Designing a nanobody against a bacterial VapC toxin

The target is a VapC family toxin, the ribonuclease component of a bacterial type II toxin-antitoxin system. The site combines helical surface with loops near the end of the chain, and mixes charged side chains with hydrophobic ones. Nothing here has been made or assayed, so every structure and outcome is a computed prediction.

Target sequence: MRLLLDTVAFIWLVDGNTRLVESARAAITDPANELYLSAASAWEIAIKYELGRLRLRVPPHEYVVEQRRLHRINSLPITEESTLQVGKLPGLHRDPFDRILVAQAIVEGLTIVTSDRLVSMYPVRVIW

Starting nanobody: QVQLQESGGGLVQPGGSLRLSCAASGSISSFRFMGWYRQDPGKGRELVALIFSDGYLKYAGSVKGRFTISRDNAKNTVYLEMSSLKPEDTAVYYCNALKPIGPKLFDTFWGQGTQVTVSS

A model of the two together, with the target as the first chain:
């Protein structure tokens, strides 16, 4: 499978947080699966850090790059194509980070690793 | 341009059954998914059921076990068999489809909707 981690799944993976349930962790650690983290998630991490809503031992630019490398997670850039597809999604909610993640998953043929109920209502495959 | 035409809506008593159909104006074999969303007045659309091109099925928790989605590629049609209908299933039901139109590009299509009313 080709897996796109949502922001929370990435943070919980890095922290060793047990809220990342065993089925999701098993999928992420399976060497047959390709792992991706969106630039939108990196952006969300940077914003939350600046707002004091996310505490990291190192700044976001060090945190994201090093933890992706350690966990063999590929960076998924945001393209103009994927951003322009956001408007073609059902209008289920307003979170721009979730909407771009869904659009990228559709465009790139990815399964999203997420526990978020609103994301799971979109026409994408999800695992948790 | 793909056109989607829903049919099969209507008034039904609680516990009743309906079958919705969505006919596409072209081949559905290339579609990433087809399926159904529904909408109460003044609210956003919510997922009901989707069928993906590889046969993967997705249902909202509120309809799982009562609704069944299927497709007939020869007729370019997707069906929603609804059973054990409840008043809370009352909504406008919209057919939805996603078609790849190139590398990393897709279009989405919506039908005009069909009213399902569950009332005594």
């Amino acid at each position: 499978m080709r897996l796109l981690l949502d922001t929370v799944a990435f943070i919980w993976l890095v922290d060793g947080n047990t809220r990342l349930v065993e089925s999701a962790r098993a999928a992420i650690t399976d060497p047959a699966n390709e792992l991706y983290l969106s630039a939108a998630s990196a952006w969300e991490i940077a914003i939350k850090y600046e707002l004091g809503r996310l505490r990291l031992r190192v700044p976001p630019h060090e945190y994201v790059v090093e933890q992706r490398r350690l966990h063999r997670i590929n960076s998924l850039p945001i393209t103009e194509e994927s951003t322009l597809q956001v408007g073609k999604l059902p209008g289920l909610h307003r979170d721009p980070f979730d909407r771009i993640l869904v659009a990228q998953a559709i465009v790139e043929g990815l399964t999203i690793v997420t526990s978020d109920r609103l994301v799971s209502m979109y026409p994408v495959r999800v695992i948790w | 341009q793909v056109q989607l035409q829903e049919s099969g809506g209507g008034l039904v008593q609680p516990g009743g059954s309906l079958r919705l159909s969505c006919a596409a104006s072209g081949s559905i074999s290339s579609f990433r998914f087809m399926g159904w969303y529904r909408q109460d007045p003044g609210k956003g659309r919510e997922l009901v059921a989707l069928i993906f091109s590889d046969g993967y099925l997705k249902y909202a928790g509120s309809v799982k076990g009562r609704f069944t989605i299927s497709r007939d590629n020869a007729k370019n049609t997707v069906y929603l068999e609804m059973s054990s209908l409840k008043p809370e299933d009352t909504a406008v039901y919209y057919c939805n489809a996603l078609k790849p139109i190139g590398p990393k590009l897709f279009d989405t299509f919506w039908g005009q909707g069909t009213q399902v009313t569950v009332s005594s």

Numbering runs sequentially along each chain, without an antibody scheme. In the starting model, the binder's CDR2 loop lies along target residues Ser120 to Arg125, CDR1 touches Ile106 and Pro123, and CDR3 reaches from Glu81 and Lys88 across to Glu108. Each candidate is made from the incumbent, the best design so far, and compared with it.

What happens with tyrosine in place of Phe106 and serine in place of Thr108, both in CDR3? Predicted affinity is higher, and this candidate becomes the incumbent. Phe106 lay against the target's Gln85, Lys88, Ile106 and Val107, with backbone hydrogen bonds to Gln85 and Lys88; tyrosine keeps only the bond to Lys88. Serine merely grazes Lys88, where threonine both packed and hydrogen-bonded. These thinner contacts do not explain the gain.

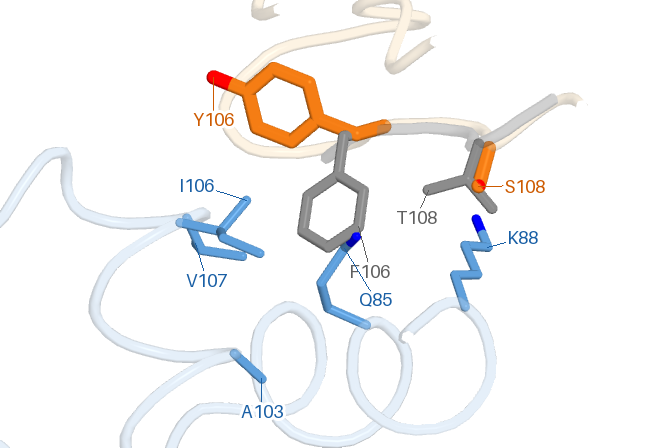
Tyrosine for Phe106 and serine for Thr108 near target Gln85, Lys88, Ile106 and Val107, with old side chains gray, new ones orange and target residues blue. These views use one predicted model apiece and draw its polar contacts as dashes; the description keeps to bonds found in a majority of the models.

How does tyrosine in place of Asp107, also in CDR3, fare? Predicted affinity is far lower, so aspartate stays. It forms a salt bridge with the target's Lys88, whereas the tyrosine candidate cannot be placed reliably on the toxin. Exchanging a negative charge for a bulky neutral ring probably removes an important anchor.

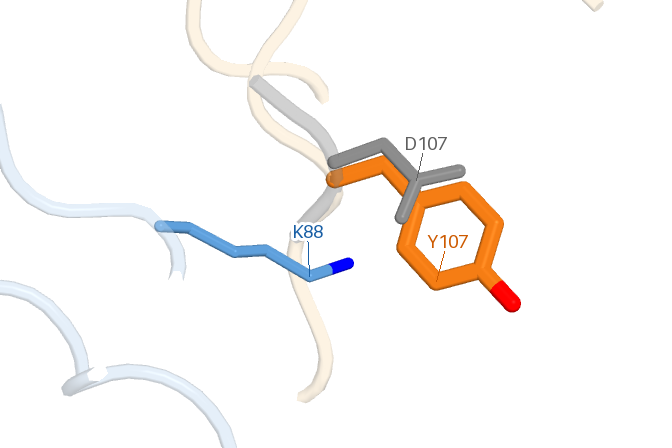
Tyrosine for Asp107, with target Lys88.

What follows from methionine in place of Phe33 in CDR1, with valine in place of Leu50 and threonine in place of Tyr56 in CDR2? The candidate has much lower predicted affinity and is dropped. Methionine still rests on the target's Pro123 and threonine on Arg125, but valine hardly reaches Pro123, which leucine covered. Smaller side chains may leave this loop poorly enclosed, though contacts also shift in CDR3 and the framework, and no substitution can be blamed alone.

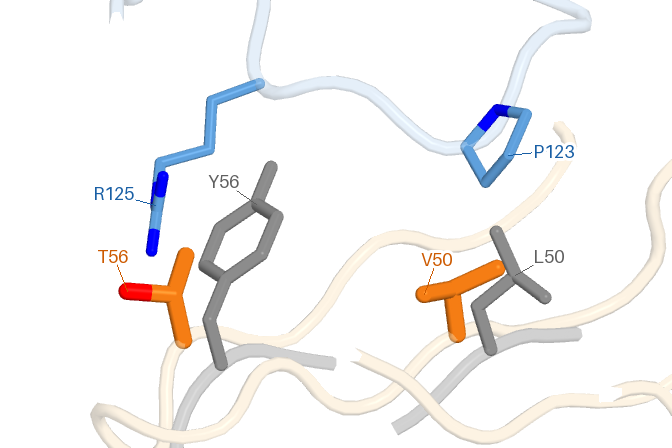
Threonine for Tyr56 and valine for Leu50, with target Pro123 and Arg125.

Suppose the binder has histidine in place of Leu50 and serine in place of CDR3's Lys104: what then? Predicted affinity is lower, and the incumbent stands. The more polar histidine only brushes the target's Pro123 and its neighbors. Serine, short and uncharged, gives up lysine's salt bridge to target Glu108 and most of its contact with Val107. Either loss could outweigh the contacts gained elsewhere, including a hydrogen bond from binder Tyr56 to the backbone of target Val126.

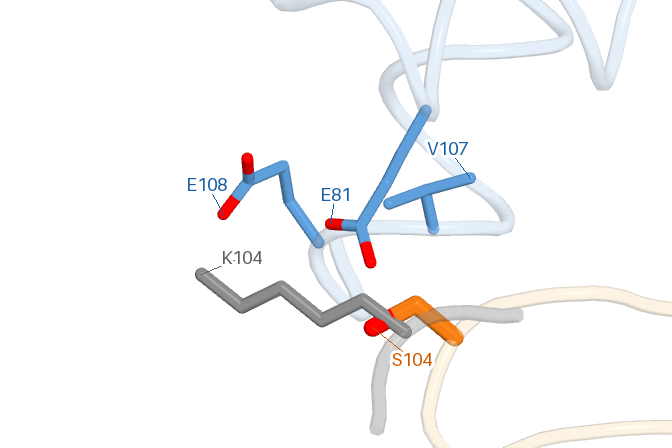
Serine for Lys104, with target Glu81, Val107 and Glu108.

What about glycine in place of Lys104, phenylalanine in place of Tyr106 and threonine in place of Ser108? This combination is rejected, with far lower predicted affinity. Phenylalanine regains its broad packing, but threonine finds no stable partner and glycine cannot bridge to the target's Glu108. The salt bridge from binder Asp107 to target Lys88 also disappears, as do framework contacts with Met121. Because the candidate also undoes the earlier gain, glycine's share of the loss is uncertain.

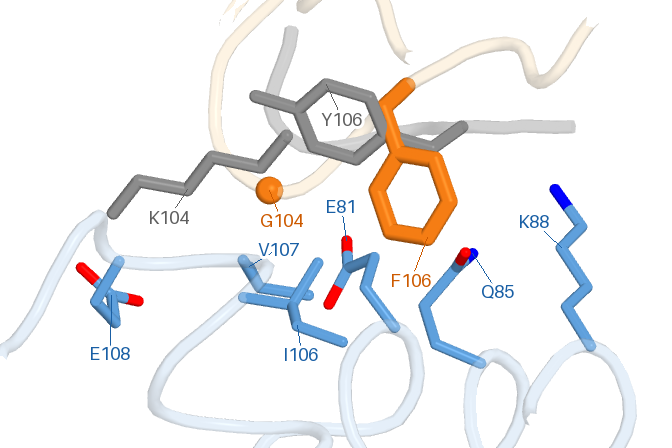
Phenylalanine for Tyr106 and glycine for Lys104, with target Gln85, Lys88, Ile106, Val107 and Glu108.

What is the effect of threonine in place of Phe33 on its own? Higher predicted affinity makes this the new incumbent. Both residues sit against the target's Pro123, and with threonine present, binder Leu98 also settles onto Pro123 and Ile106. The smaller side chain may make room for CDR3. That remains an inference, since other contacts are lost, including framework Tyr37 against target Pro90.

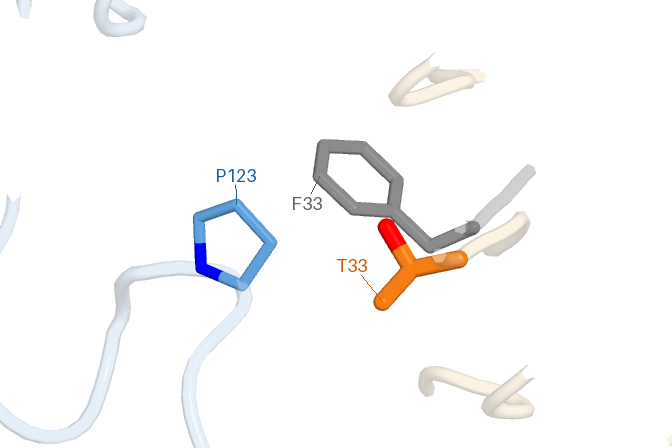
Threonine for Phe33, with target Pro123.

How does CDR2 respond to leucine in place of Phe52 and alanine in place of Tyr56? Predicted affinity is much lower, and both aromatic residues stay. Phenylalanine spans the target's Pro123, Val124 and Arg125, while leucine meets only Arg125. Alanine scarcely reaches that arginine, on which tyrosine rested. Flat rings suit proline and arginine surfaces, so their joint removal plausibly explains the drop.

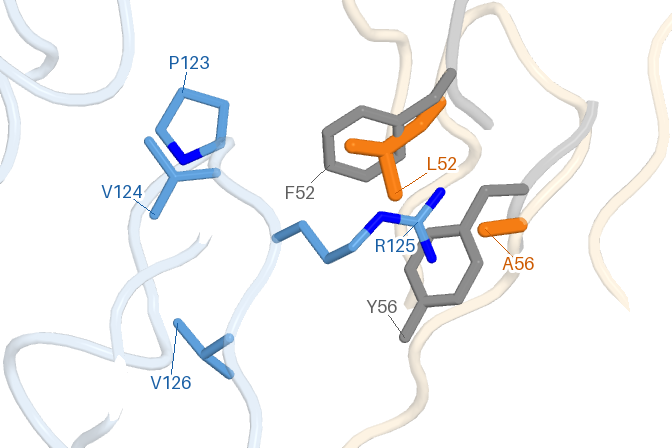
Leucine for Phe52 and alanine for Tyr56, with target Pro123, Val124 and Arg125.

What results from tyrosine in place of CDR1's Arg32, arginine in place of Lys104 and glutamate in place of Asp107? Predicted affinity is higher, and all three pass into the new incumbent. Tyrosine lies against the target's Ile106, where Arg32 hydrogen-bonded to the backbone. Arg104 keeps lysine's salt bridge to target Glu108, adds another to Glu81 and hydrogen-bonds to the backbone of Val107, as its broad charged tip allows. The longer glutamate retains the bridge to target Lys88 and also packs against it, while binder Ser108 gains a backbone hydrogen bond there. Each change looks useful, but their contributions cannot be separated.

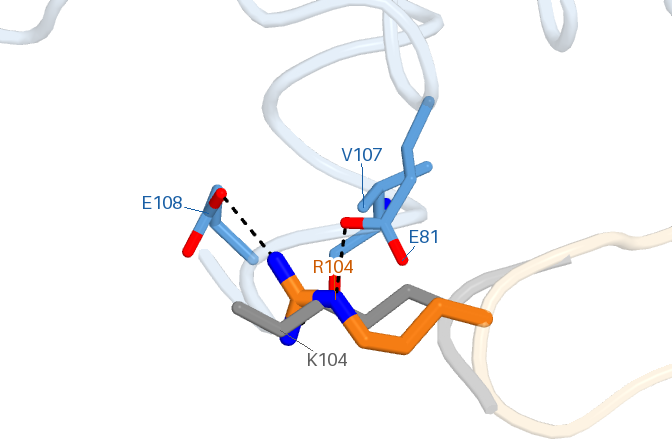
Arginine for Lys104, with target Glu81, Val107 and Glu108.

Where do tyrosine in place of CDR2's Asp54 and serine in place of Tyr106 lead? They give far lower predicted affinity and are discarded. In the incumbent, Asp54 pairs with the target's Arg125, and Tyr106 now lies against Gln85 and Ile106. The candidate has no dependable modelled position, so the lost charge, the lost ring or both may be responsible.

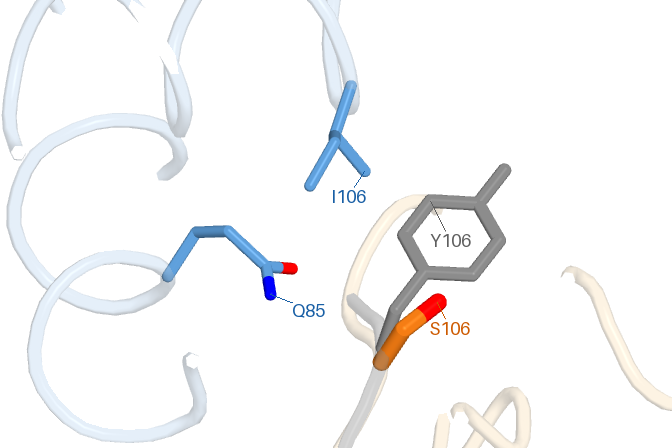
Serine for Tyr106, with target Gln85 and Ile106.

What does tryptophan in place of Arg104 do by itself? Predicted affinity is far lower, the modelled complex becomes uncertain, and arginine is retained. Tryptophan offers ample surface but cannot form arginine's salt bridges to the target's Glu81 and Glu108. This single substitution suggests that the acidic patch calls for positive charge, although the ring may also fit badly.

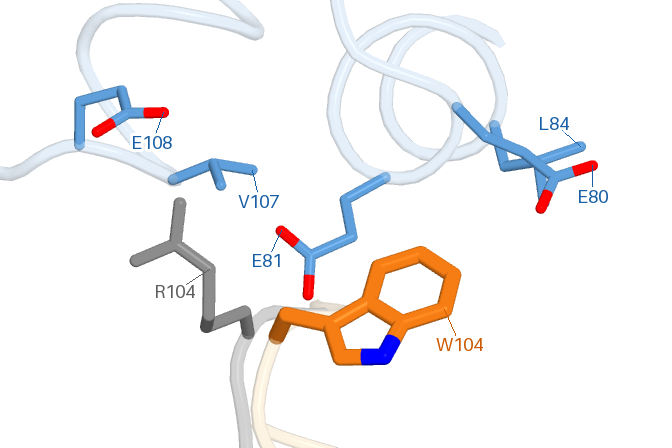
Tryptophan for Arg104, with target Glu81, Val107 and Glu108.

How does the binder do with tyrosine in place of Thr33, tyrosine in place of CDR3's Ile101 and asparagine in place of Tyr106? The incumbent remains, as predicted affinity is much lower. Thr33 packed against the target's Pro123, Ile101 skimmed Lys88, and Tyr106 covered Gln85 and Ile106. No trustworthy arrangement emerges for the candidate. Renewed bulk at position 33 or the missing ring at 106 could matter, and the effect at 101 is unknown.

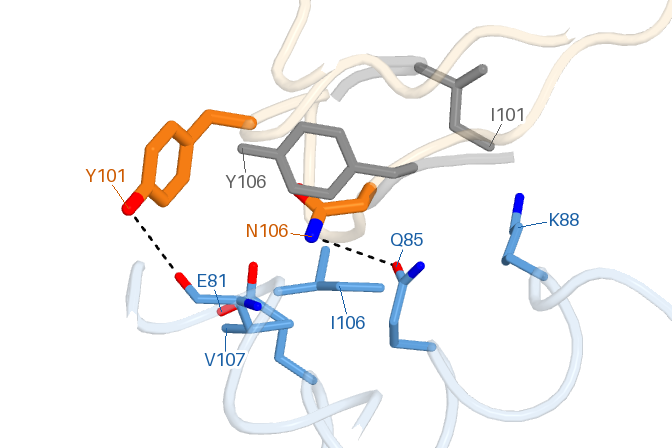
Asparagine for Tyr106 and tyrosine for Ile101, with target Gln85, Lys88 and Ile106.

What comes of phenylalanine in place of Tyr106 and glycine in place of Ser108? Predicted affinity is lower, so neither is kept. Phenylalanine reproduces tyrosine's contacts with the target's Gln85 and Ile106. Glycine, however, loses serine's backbone hydrogen bond to Lys88 and its packing against Pro90, and binder Leu105 and Trp110 lose contacts too. A more flexible loop is a plausible cause, though tyrosine's hydroxyl may also count.

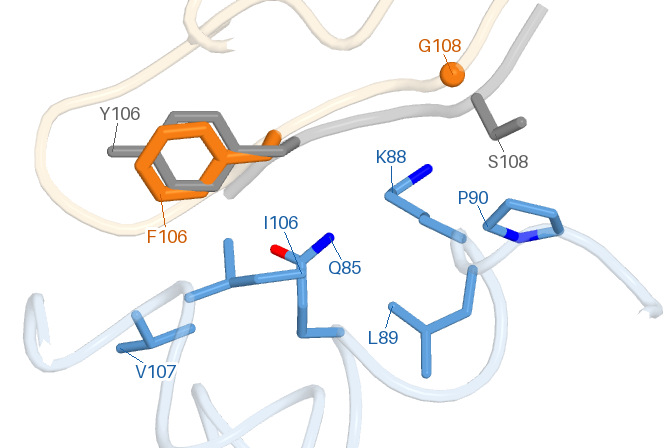
Phenylalanine for Tyr106 and glycine for Ser108, with target Gln85, Lys88, Pro90 and Ile106.

What difference does phenylalanine in place of CDR3's Leu105 make? Predicted affinity is essentially unchanged, and the incumbent keeps leucine. The ring extends leucine's contact with the target's Gln85 to Leu84 and Lys88. Touching more residues evidently need not improve a design.

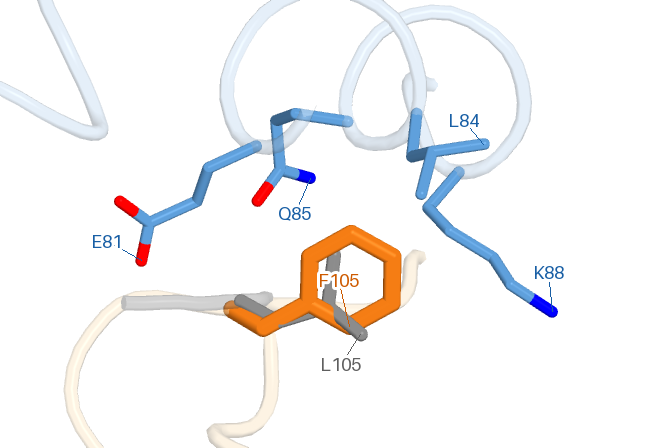
Phenylalanine for Leu105, with target Leu84, Gln85 and Lys88.

What happens with aspartate in place of Tyr56, valine in place of Arg104 and glutamine in place of Leu105? Far lower predicted affinity rules this candidate out, and its placement on the toxin is unreliable. It removes the ring on the target's Arg125, the charge between Glu81 and Glu108, and the hydrophobic side chain on Gln85. Losing arginine fits the tryptophan result, but any of these could contribute.

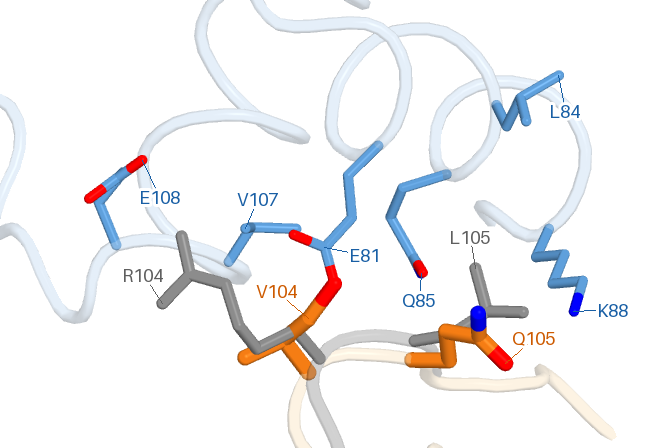
Valine for Arg104 and glutamine for Leu105, with target Glu81, Gln85 and Glu108.

How do glutamine in place of Phe52 and tyrosine in place of Glu107 fare? Again predicted affinity is much lower, with no convincing complex, and the incumbent holds. Phe52 covered the target's Pro123 to Arg125, and Glu107 paired with Lys88. Tyrosine at 107 already fared badly alone, so this result says little about glutamine.

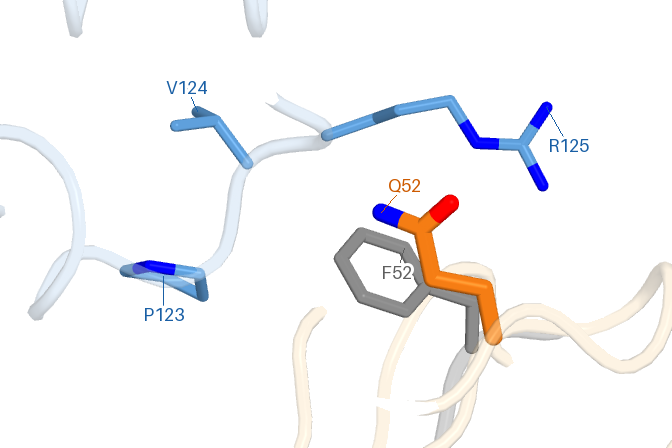
Glutamine for Phe52, with target Pro123, Val124 and Arg125.

The best design overall carries Tyr32, Thr33, Arg104, Tyr106, Glu107 and Ser108. Its predicted affinity is far higher than that of the starting nanobody, and its interface is modelled with confidence.

Final sequence: QVQLQESGGGLVQPGGSLRLSCAASGSISSFYTMGWYRQDPGKGRELVALIFSDGYLKYAGSVKGRFTISRDNAKNTVYLEMSSLKPEDTAVYYCNALKPIGPRLYESFWGQGTQVTVSS

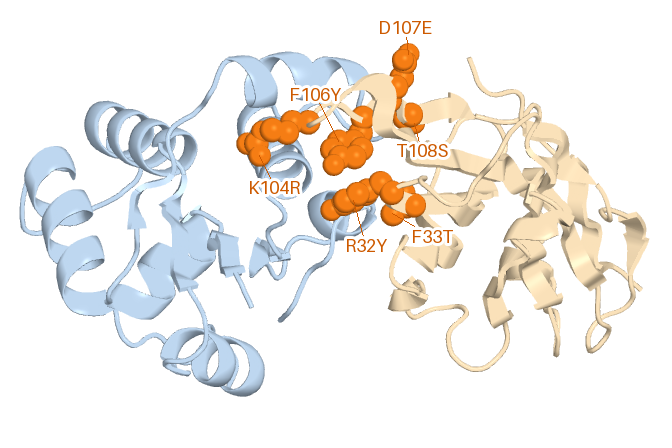
The whole final complex, with the target pale blue, the binder pale orange and side chains that differ from the start as orange spheres.

The predictions favor complementary charges in CDR3: arginine at binder position 104 for the target's Glu81 and Glu108, and an acidic residue at 107 for Lys88. They also favor a small residue, threonine, at 33 beside target Pro123. Evidence from combined substitutions supports tyrosines at 32 and 106 against target Ile106, and serine at 108 by Lys88 and Pro90. Position 105 accepts leucine or phenylalanine.

Along the target's Pro123 to Arg125, the favored binder keeps hydrophobic Leu50, aromatic Phe52 and Tyr56, and acidic Asp54. Its Lys58 hydrogen-bonds to the target backbone, and framework Tyr37, Leu47 and Trp110 cover Met121, Leu92 and Pro90, although these binder positions are never varied. The changes to avoid, on these predictions, are neutral rings at 104 or 107 and, less certainly, smaller CDR2 side chains, glycine in CDR3 or loss of the ring at 106.